User: The target is a PadR family transcriptional regulator from Actinomycetes: MVHDVPGAGHLGVERRTEAGAAAAPRHTLSLTAEGCAELRRRLAAPTDVDIRDGSRFFVLLAFLAHLADPAAQATVLQRRLDFLSGPASFFHAGNRPLRAEDQPDPFRRGMLTIARAQSRAEKRWLTDTIAELRS
The starting minibinder is: SERREELIDQFILLLLMYLAAEEEYYEAKKKAEENGNEEDEFIVALLKFMMKMLSELMSDTLKELVKVIEEEEQ

Modelled complex:
Amino acid sequence: MVHDVPGAGHLGVERRTEAGAAAAPRHTLSLTAEGCAELRRRLAAPTDVDIRDGSRFFVLLAFLAHLADPAAQATVLQRRLDFLSGPASFFHAGNRPLRAEDQPDPFRRGMLTIARAQSRAEKRWLTDTIAELRS
Amino acid sequence: SERREELIDQFILLLLMYLAAEEEYYEAKKKAEENGNEEDEFIVALLKFMMKMLSELMSDTLKELVKVIEEEEQ
Repeated sequence: MVHDVPGAGHLGVERRTEAGAAAAPRHTLSLTAEGCAELRRRLAAPTDVDIRDGSRFFVLLAFLAHLADPAAQATVLQRRLDFLSGPASFFHAGNRPLRAEDQPDPFRRGMLTIARAQSRAEKRWLTDTIAELRS
Repeated sequence: SERREELIDQFILLLLMYLAAEEEYYEAKKKAEENGNEEDEFIVALLKFMMKMLSELMSDTLKELVKVIEEEEQ
């Protein structure tokens, strides 16, 4: 049995009461149609932190299919590509790129090497995918 | 405050994504139990991993929100 909880409805979330033992009903949360619409609105206009933070963008990426709108999807991906290509990315100290030869040990050099390889792979995928979504 | 509102917006998006992923997870789990093939089991594992990442991001965002609220109310 599903019940709307006051306050939760404005977030597009409802509490679902499952038939369990008569003395201890279980409660789970689920999205309403309004909640799915709210998710889609937020996915189409992510915050700057959602774009700049790698972990947040990674999870955001998993849900872009929910938009079902190639132009909106391409716009979000373009924001990430612009960020990775700019001077605010992880790979700069101010206006200067971080250099592997300036790192104090092979493990910090490895961190930079691995991060650059990941960035290159992400930029390539973003570029190709944006072109496909716009075609 | 603007900082507080930004953290609330970040948390709301994470929560909505978590709930969507949870629903997909239970559906995928049921399908994998019916079919028993590796492809269906991979989808279950992927969704479980995504829920774990979302849970961690939600926890981090909530911790930061609590700190901001406490600072603003002192």

Model: Every structure and binding outcome here is a computed prediction, not a measurement.

User: The first mutant changes the binder's L to Y at position 19, where leucine on helix 1 rests against target V13, L29 and L31. Does it hold on more tightly?

Model: Seemingly not; its predicted grip stays similar. Tyrosine meets the same residues, so this nonpolar patch appears to accept a ring without rewarding it. Contacts added elsewhere, including a salt bridge from binder E23 to target R16, bring no net gain. The starting design remains the current lead.

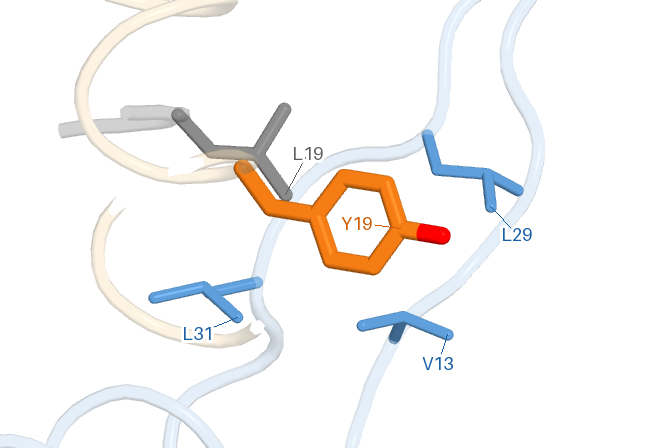
L to Y at position 19, with the old side chain gray, the new one orange and target V13, L29 and L31 blue. Each close-up shows one of several predicted models, with close polar atoms joined by dashes; only those that persist from model to model count as bonds in the text.

User: Take Q to V at position 10 with L to A at position 57. Q10 on helix 1 contacts target V49 and R56, and L57 on helix 2 contacts target S55, R56 and V59. Does the pair strengthen or weaken binding?

Model: It is predicted to weaken it greatly. No reliable bound arrangement emerges, so new contacts cannot be assigned. Losing glutamine's polar reach or leucine's bulk could each matter.

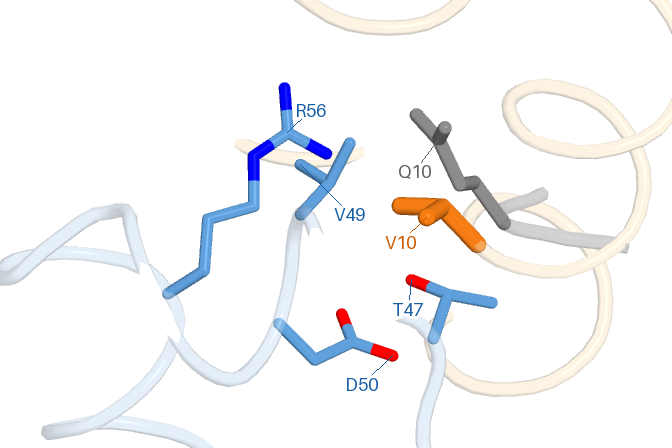
Q to V at position 10, with target T47, V49, D50 and R56.

User: Is binding lost with L to R at position 57 alone, replacing the leucine against target S55, R56 and V59?

Model: Yes, predicted binding declines. Arginine hydrogen-bonds to target S55 and still meets V59, but binder D9 loses its salt bridge to target R42. A positive charge beside target R56 may be unfavorable.

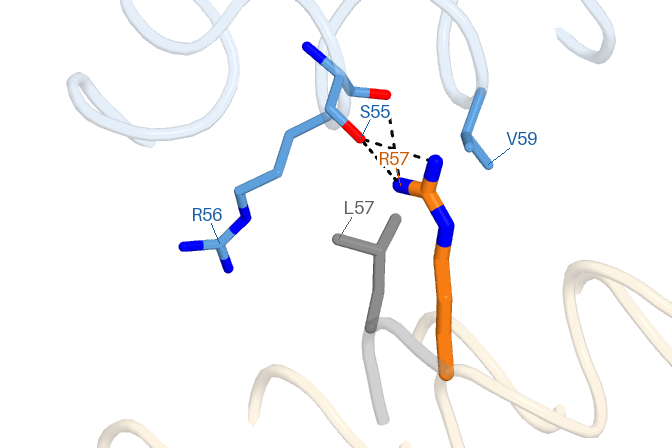
L to R at position 57, with target S55, R56 and V59.

User: Binder L16 on helix 1 lies against target E38 and L39. How does L to M at position 16 alter recognition?

Model: Modelled recognition worsens. Methionine keeps those neighbors and reaches target L31, while binder A21 loses its packing against target F63. The more flexible chain may cost more to hold in place.

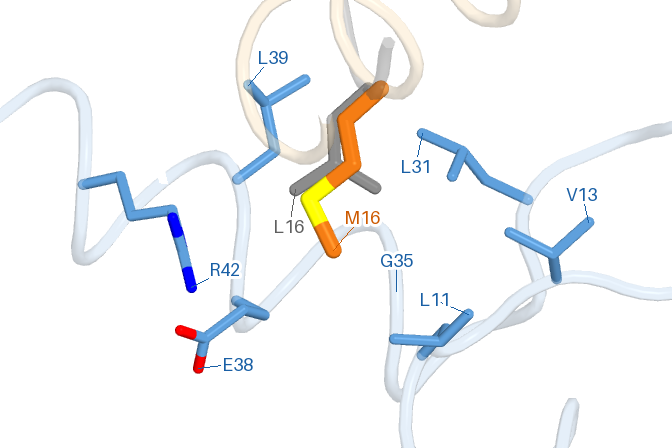
L to M at position 16, with target residues including L31, E38 and L39.

User: Binder L13 on helix 1 only grazes target L39, R42, L43, D50 and L60. What happens with L to F at position 13?

Model: Binding is expected to improve, and this mutant becomes the current lead. Phenylalanine settles against target L39, R42, L43 and D50, and binder D9 gains a backbone hydrogen bond with target R42. The larger ring probably fills a pocket that leucine leaves partly empty.

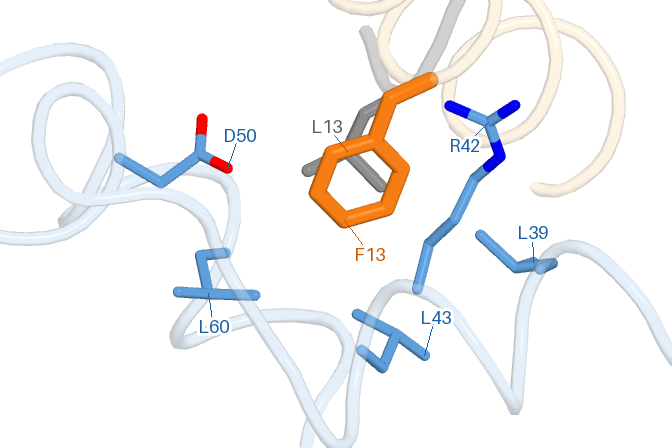
L to F at position 13, with target L39, R42, L43, D50 and L60.

User: Binder I69 on helix 2 has no lasting target contact. Say whether I to M at position 69 hurts or helps.

Model: Neither, by prediction. Methionine also finds no stable partner, probably because this position lies outside the interface.

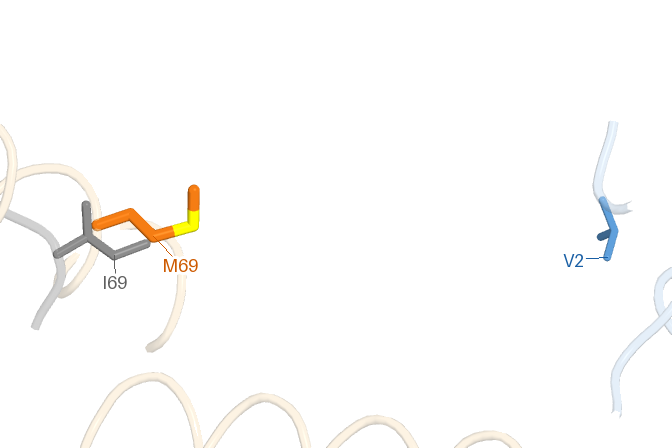
I to M at position 69, with target V2.

User: On helix 1, M17 contacts target F63, and A20 brushes target L31, L39 and F63. Does M to V at position 17 with A to M at position 20 give a tighter hold?

Model: Seemingly not; the predicted grip loosens sharply. V17 meets target V59 and F63, and M20 meets target L39, F63 and H66. However, binder Q10, L54 and L57 lose contact with target V49, F63 and V59, respectively. Redistributing bulk may unsettle both helices, though neither substitution can be blamed alone.

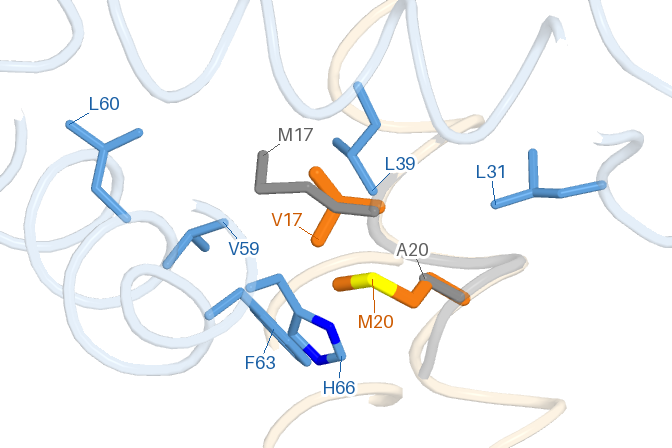
A to M at position 20 and M to V at position 17, with target L31, L39, V59, L60, F63 and H66.

User: Consider L to N at position 19 with E to H at position 24, both on helix 1. L19 touches target V13, L29 and L31, and E24 hydrogen-bonds to target H66. Is binding strengthened or weakened?

Model: It is predicted to weaken greatly, leaving no dependable model of the complex. Polar asparagine plausibly suits the nonpolar patch poorly, and histidine may forfeit the hydrogen bond, but their effects are not separated.

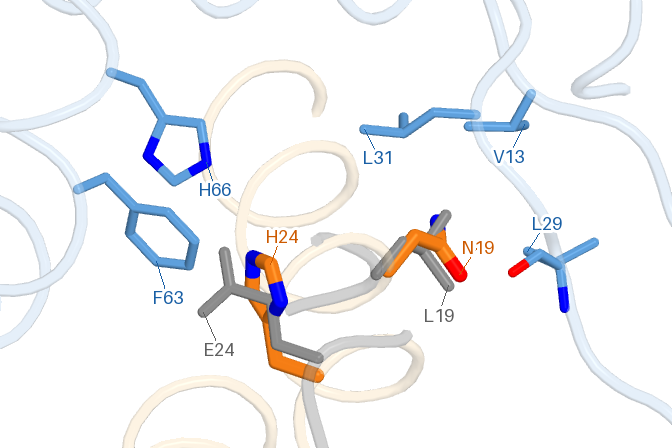
L to N at position 19 and E to H at position 24, with target V13, L29, L31, F63 and H66.

User: Is binding lost with A to V at position 20, where alanine lightly touches target L31, L39 and F63?

Model: Yes, computed binding declines. Valine presses against those residues and target H66, while binder Q10 loses target V49. Its branching next to the backbone may fit awkwardly at this point in the helix.

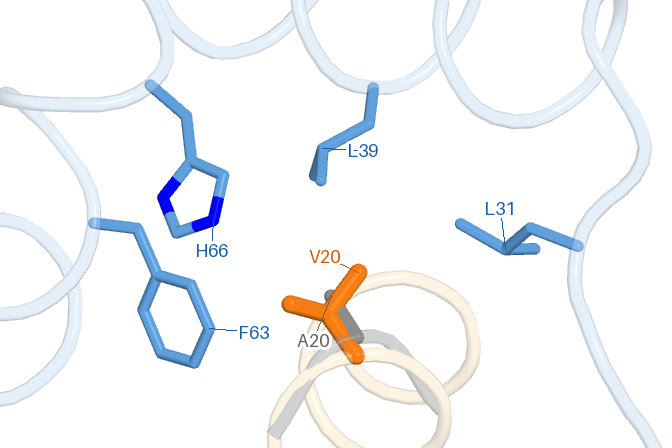
A to V at position 20, with target L31, L39, F63 and H66.

User: How does L to V at position 19, replacing the leucine on target V13, L29 and L31, alter recognition?

Model: Predicted recognition improves, so the current lead now carries F13 and V19. Valine keeps those partners and adds target S30, which binder E23 also reaches. A shorter nonpolar side chain may let the helix sit closer to the target's strands.

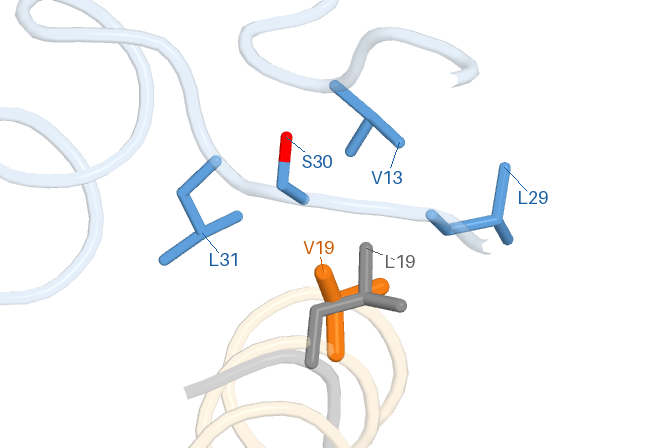
L to V at position 19, with target V13, L29, S30 and L31.

User: What happens with L to N at position 57, where leucine covers target S55, R56 and V59?

Model: Binding is expected to deteriorate severely. Asparagine hydrogen-bonds to target S55 and touches R56 but no longer reaches V59. The polar bond apparently cannot replace the lost nonpolar packing.

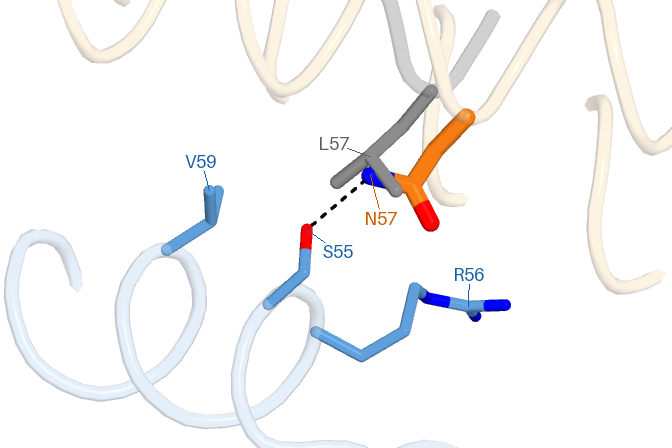
L to N at position 57, with target S55, R56 and V59.

User: Binder A21 on helix 1 just skims target F63. Say whether A to R at position 21 hurts or helps.

Model: It hurts predicted binding. Arginine lies against target F63, but binder M50 loses target A62. A long, charged side chain may disturb this nonpolar area.

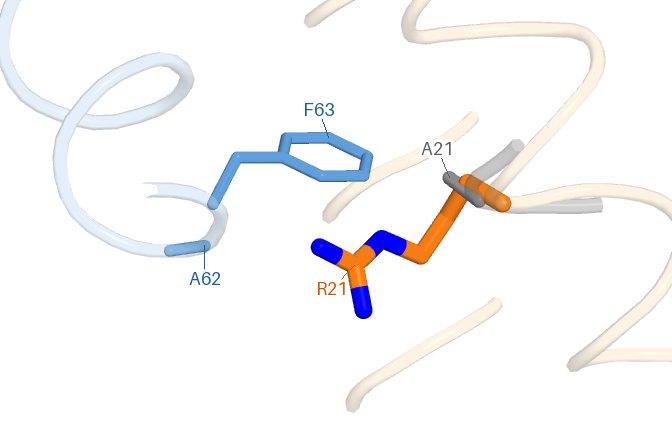
A to R at position 21, with target A62 and F63.

User: In the current lead, A20 rests on target F63. Does A to Y at position 20 tighten the hold?

Model: Seemingly not; the modelled grip stays similar. Tyrosine contacts target L31, L39, F63 and H66 and hydrogen-bonds to H66. Size alone is therefore unlikely to be the obstacle here, though the cost of accommodating the ring may cancel its added contacts.

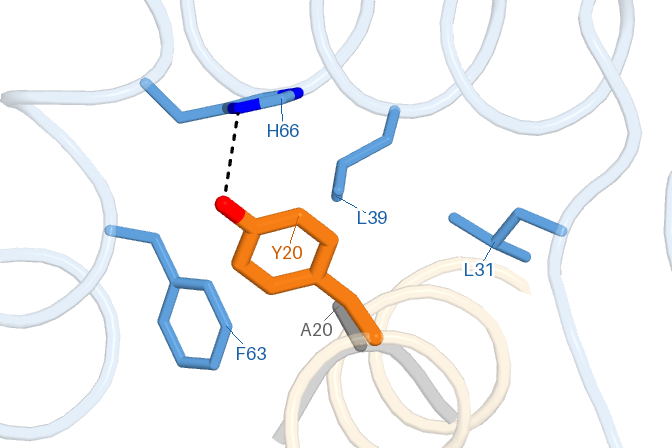
A to Y at position 20, with target L31, L39, F63 and H66.

User: Take L to I at position 54 with L to N at position 57. On helix 2, L54 touches target V59 and F63, and L57 touches target S55, R56 and V59. Does this strengthen or weaken binding?

Model: It is predicted to weaken it. I54 keeps leucine's partners, while N57 again bonds to target S55 and misses V59. The decline is smaller than with N57 alone, hinting that isoleucine partly compensates.

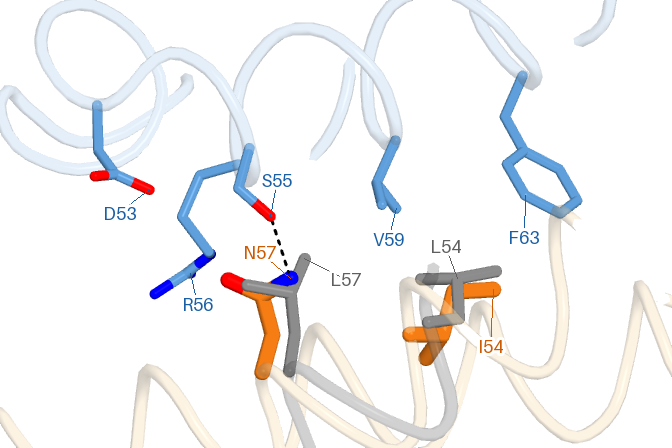
L to N at position 57 and L to I at position 54, with target D53, S55, R56, V59 and F63.

User: Binder M53 contacts target S55, F58 and V59, and its neighbor L54 contacts target V59 and F63. Is binding lost with M to K at position 53 plus L to V at position 54?

Model: No, it is predicted to be preserved. K53 only grazes target V59, V54 retains just target F63, and binder T61 loses its hydrogen bond to target R56. New packing of binder Q10 and M17 against target R56 and L60, respectively, may offset this.

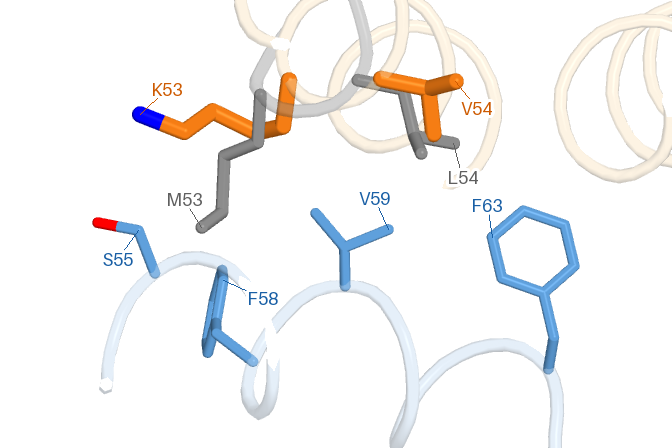
M to K at position 53 and L to V at position 54, with target S55, F58, V59 and F63.

User: Binder E23 on helix 1 touches target S30. How does E to M at position 23 alter recognition?

Model: Computed recognition is unchanged. Methionine keeps target S30 and adds L31, perhaps too peripheral a contact to matter.

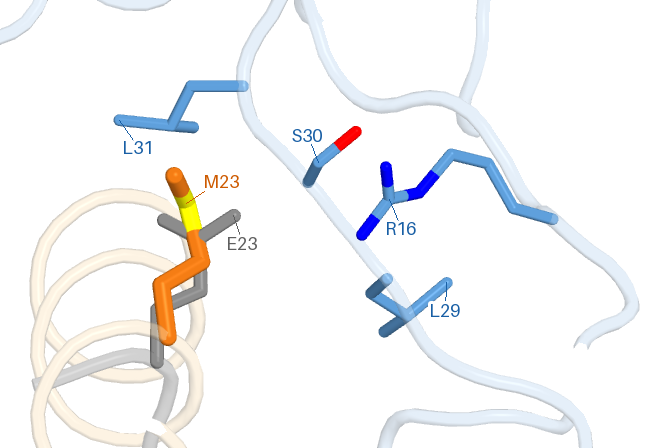
E to M at position 23, with target R16, L29, S30 and L31.

User: What happens with L to F at position 57, replacing the leucine against target S55, R56 and V59?

Model: Predicted binding stays level. Phenylalanine covers the same residues, although binder Q10 and T61 lose their hydrogen bonds to target R56. Retaining nonpolar bulk probably explains why it fares better than arginine or asparagine.

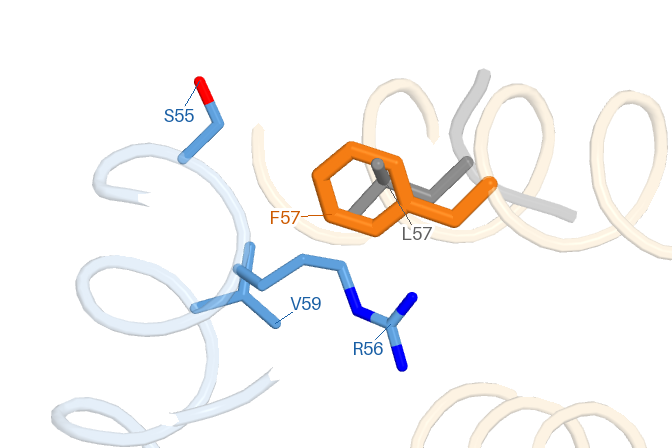
L to F at position 57, with target S55, R56 and V59.

User: Binder Y26 on helix 1 scarcely reaches target R26. Say whether Y to Q at position 26 hurts or helps.

Model: Neither, in the prediction. Glutamine's contact with target R26 is just as faint, suggesting that this position contributes little.

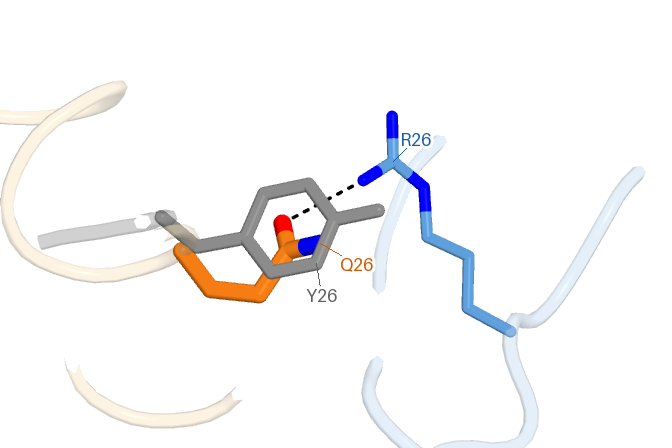
Y to Q at position 26, with target R26.

User: On helix 2, M50 meets target F58, V59 and A62, and L54 meets target V59 and F63. Does M to L at position 50 with L to I at position 54 hold on more tightly?

Model: Seemingly yes; predicted binding improves, and both substitutions join the current lead. L50 keeps target V59 and A62 and trades F58 for F63, while I54 retains target V59 and F63. The pair may fit this nonpolar surface more snugly. I54 seems helpful alongside N57 too, but neither substitution is isolated here.

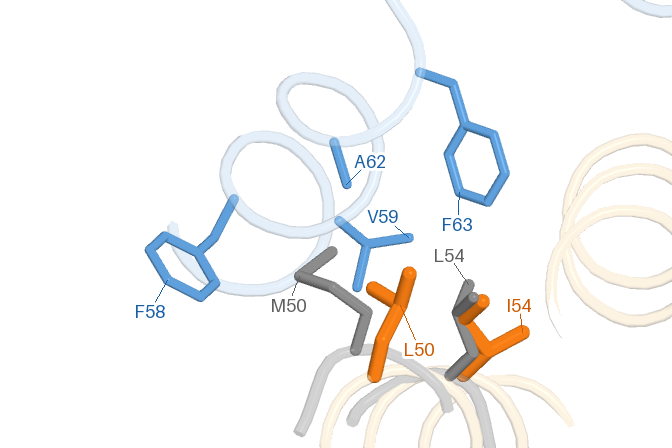
M to L at position 50 and L to I at position 54, with target F58, V59, A62 and F63.

User: Which design is best overall?

Model: It combines L to F at position 13, L to V at position 19, M to L at position 50 and L to I at position 54. It is predicted to bind far better than the start, with a confidently modelled interface. Its sequence is: SERREELIDQFIFLLLMYVAAEEEYYEAKKKAEENGNEEDEFIVALLKFLMKMISELMSDTLKELVKVIEEEEQ

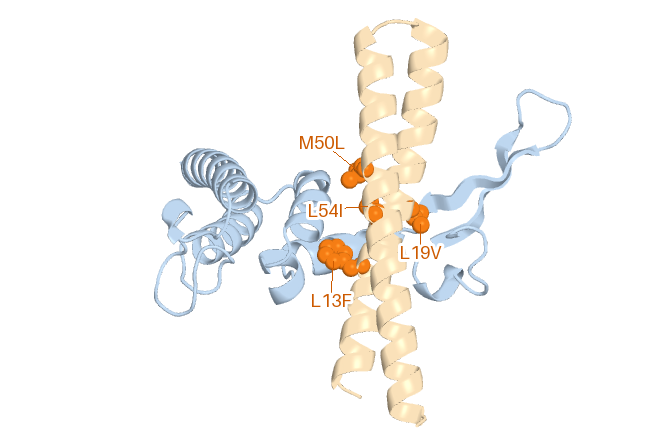
The final complex, with the target pale blue, the binder pale orange and side chains that differ from the start as orange spheres.

User: What does this target want from a binder?

Model: The predictions favor a closely fitted nonpolar face across both helices. On helix 1, that means a large ring at position 13 against target L39, R42 and L43, leucine at 16, and compact valine at 19 against the target's strands. Binder M17, L50 and I54 gather around target V59 and F63, while position 57 does best with nonpolar bulk, either leucine or phenylalanine. Around this core, the best design keeps a salt bridge from D9 to target R42 and hydrogen bonds from Q10 and T61 to target R56, though some mutants lose those hydrogen bonds without a net cost.

The predictions disfavor arginine or asparagine at binder position 57, methionine at 16, arginine at 21 and valine at 20, where alanine suffices. The pairs V10 with A57, V17 with M20, and N19 with H24 are also best avoided. The substitutions at 23, 26 and 69 change little, and overall the fit of a side chain appears to matter more than how many neighbors it touches.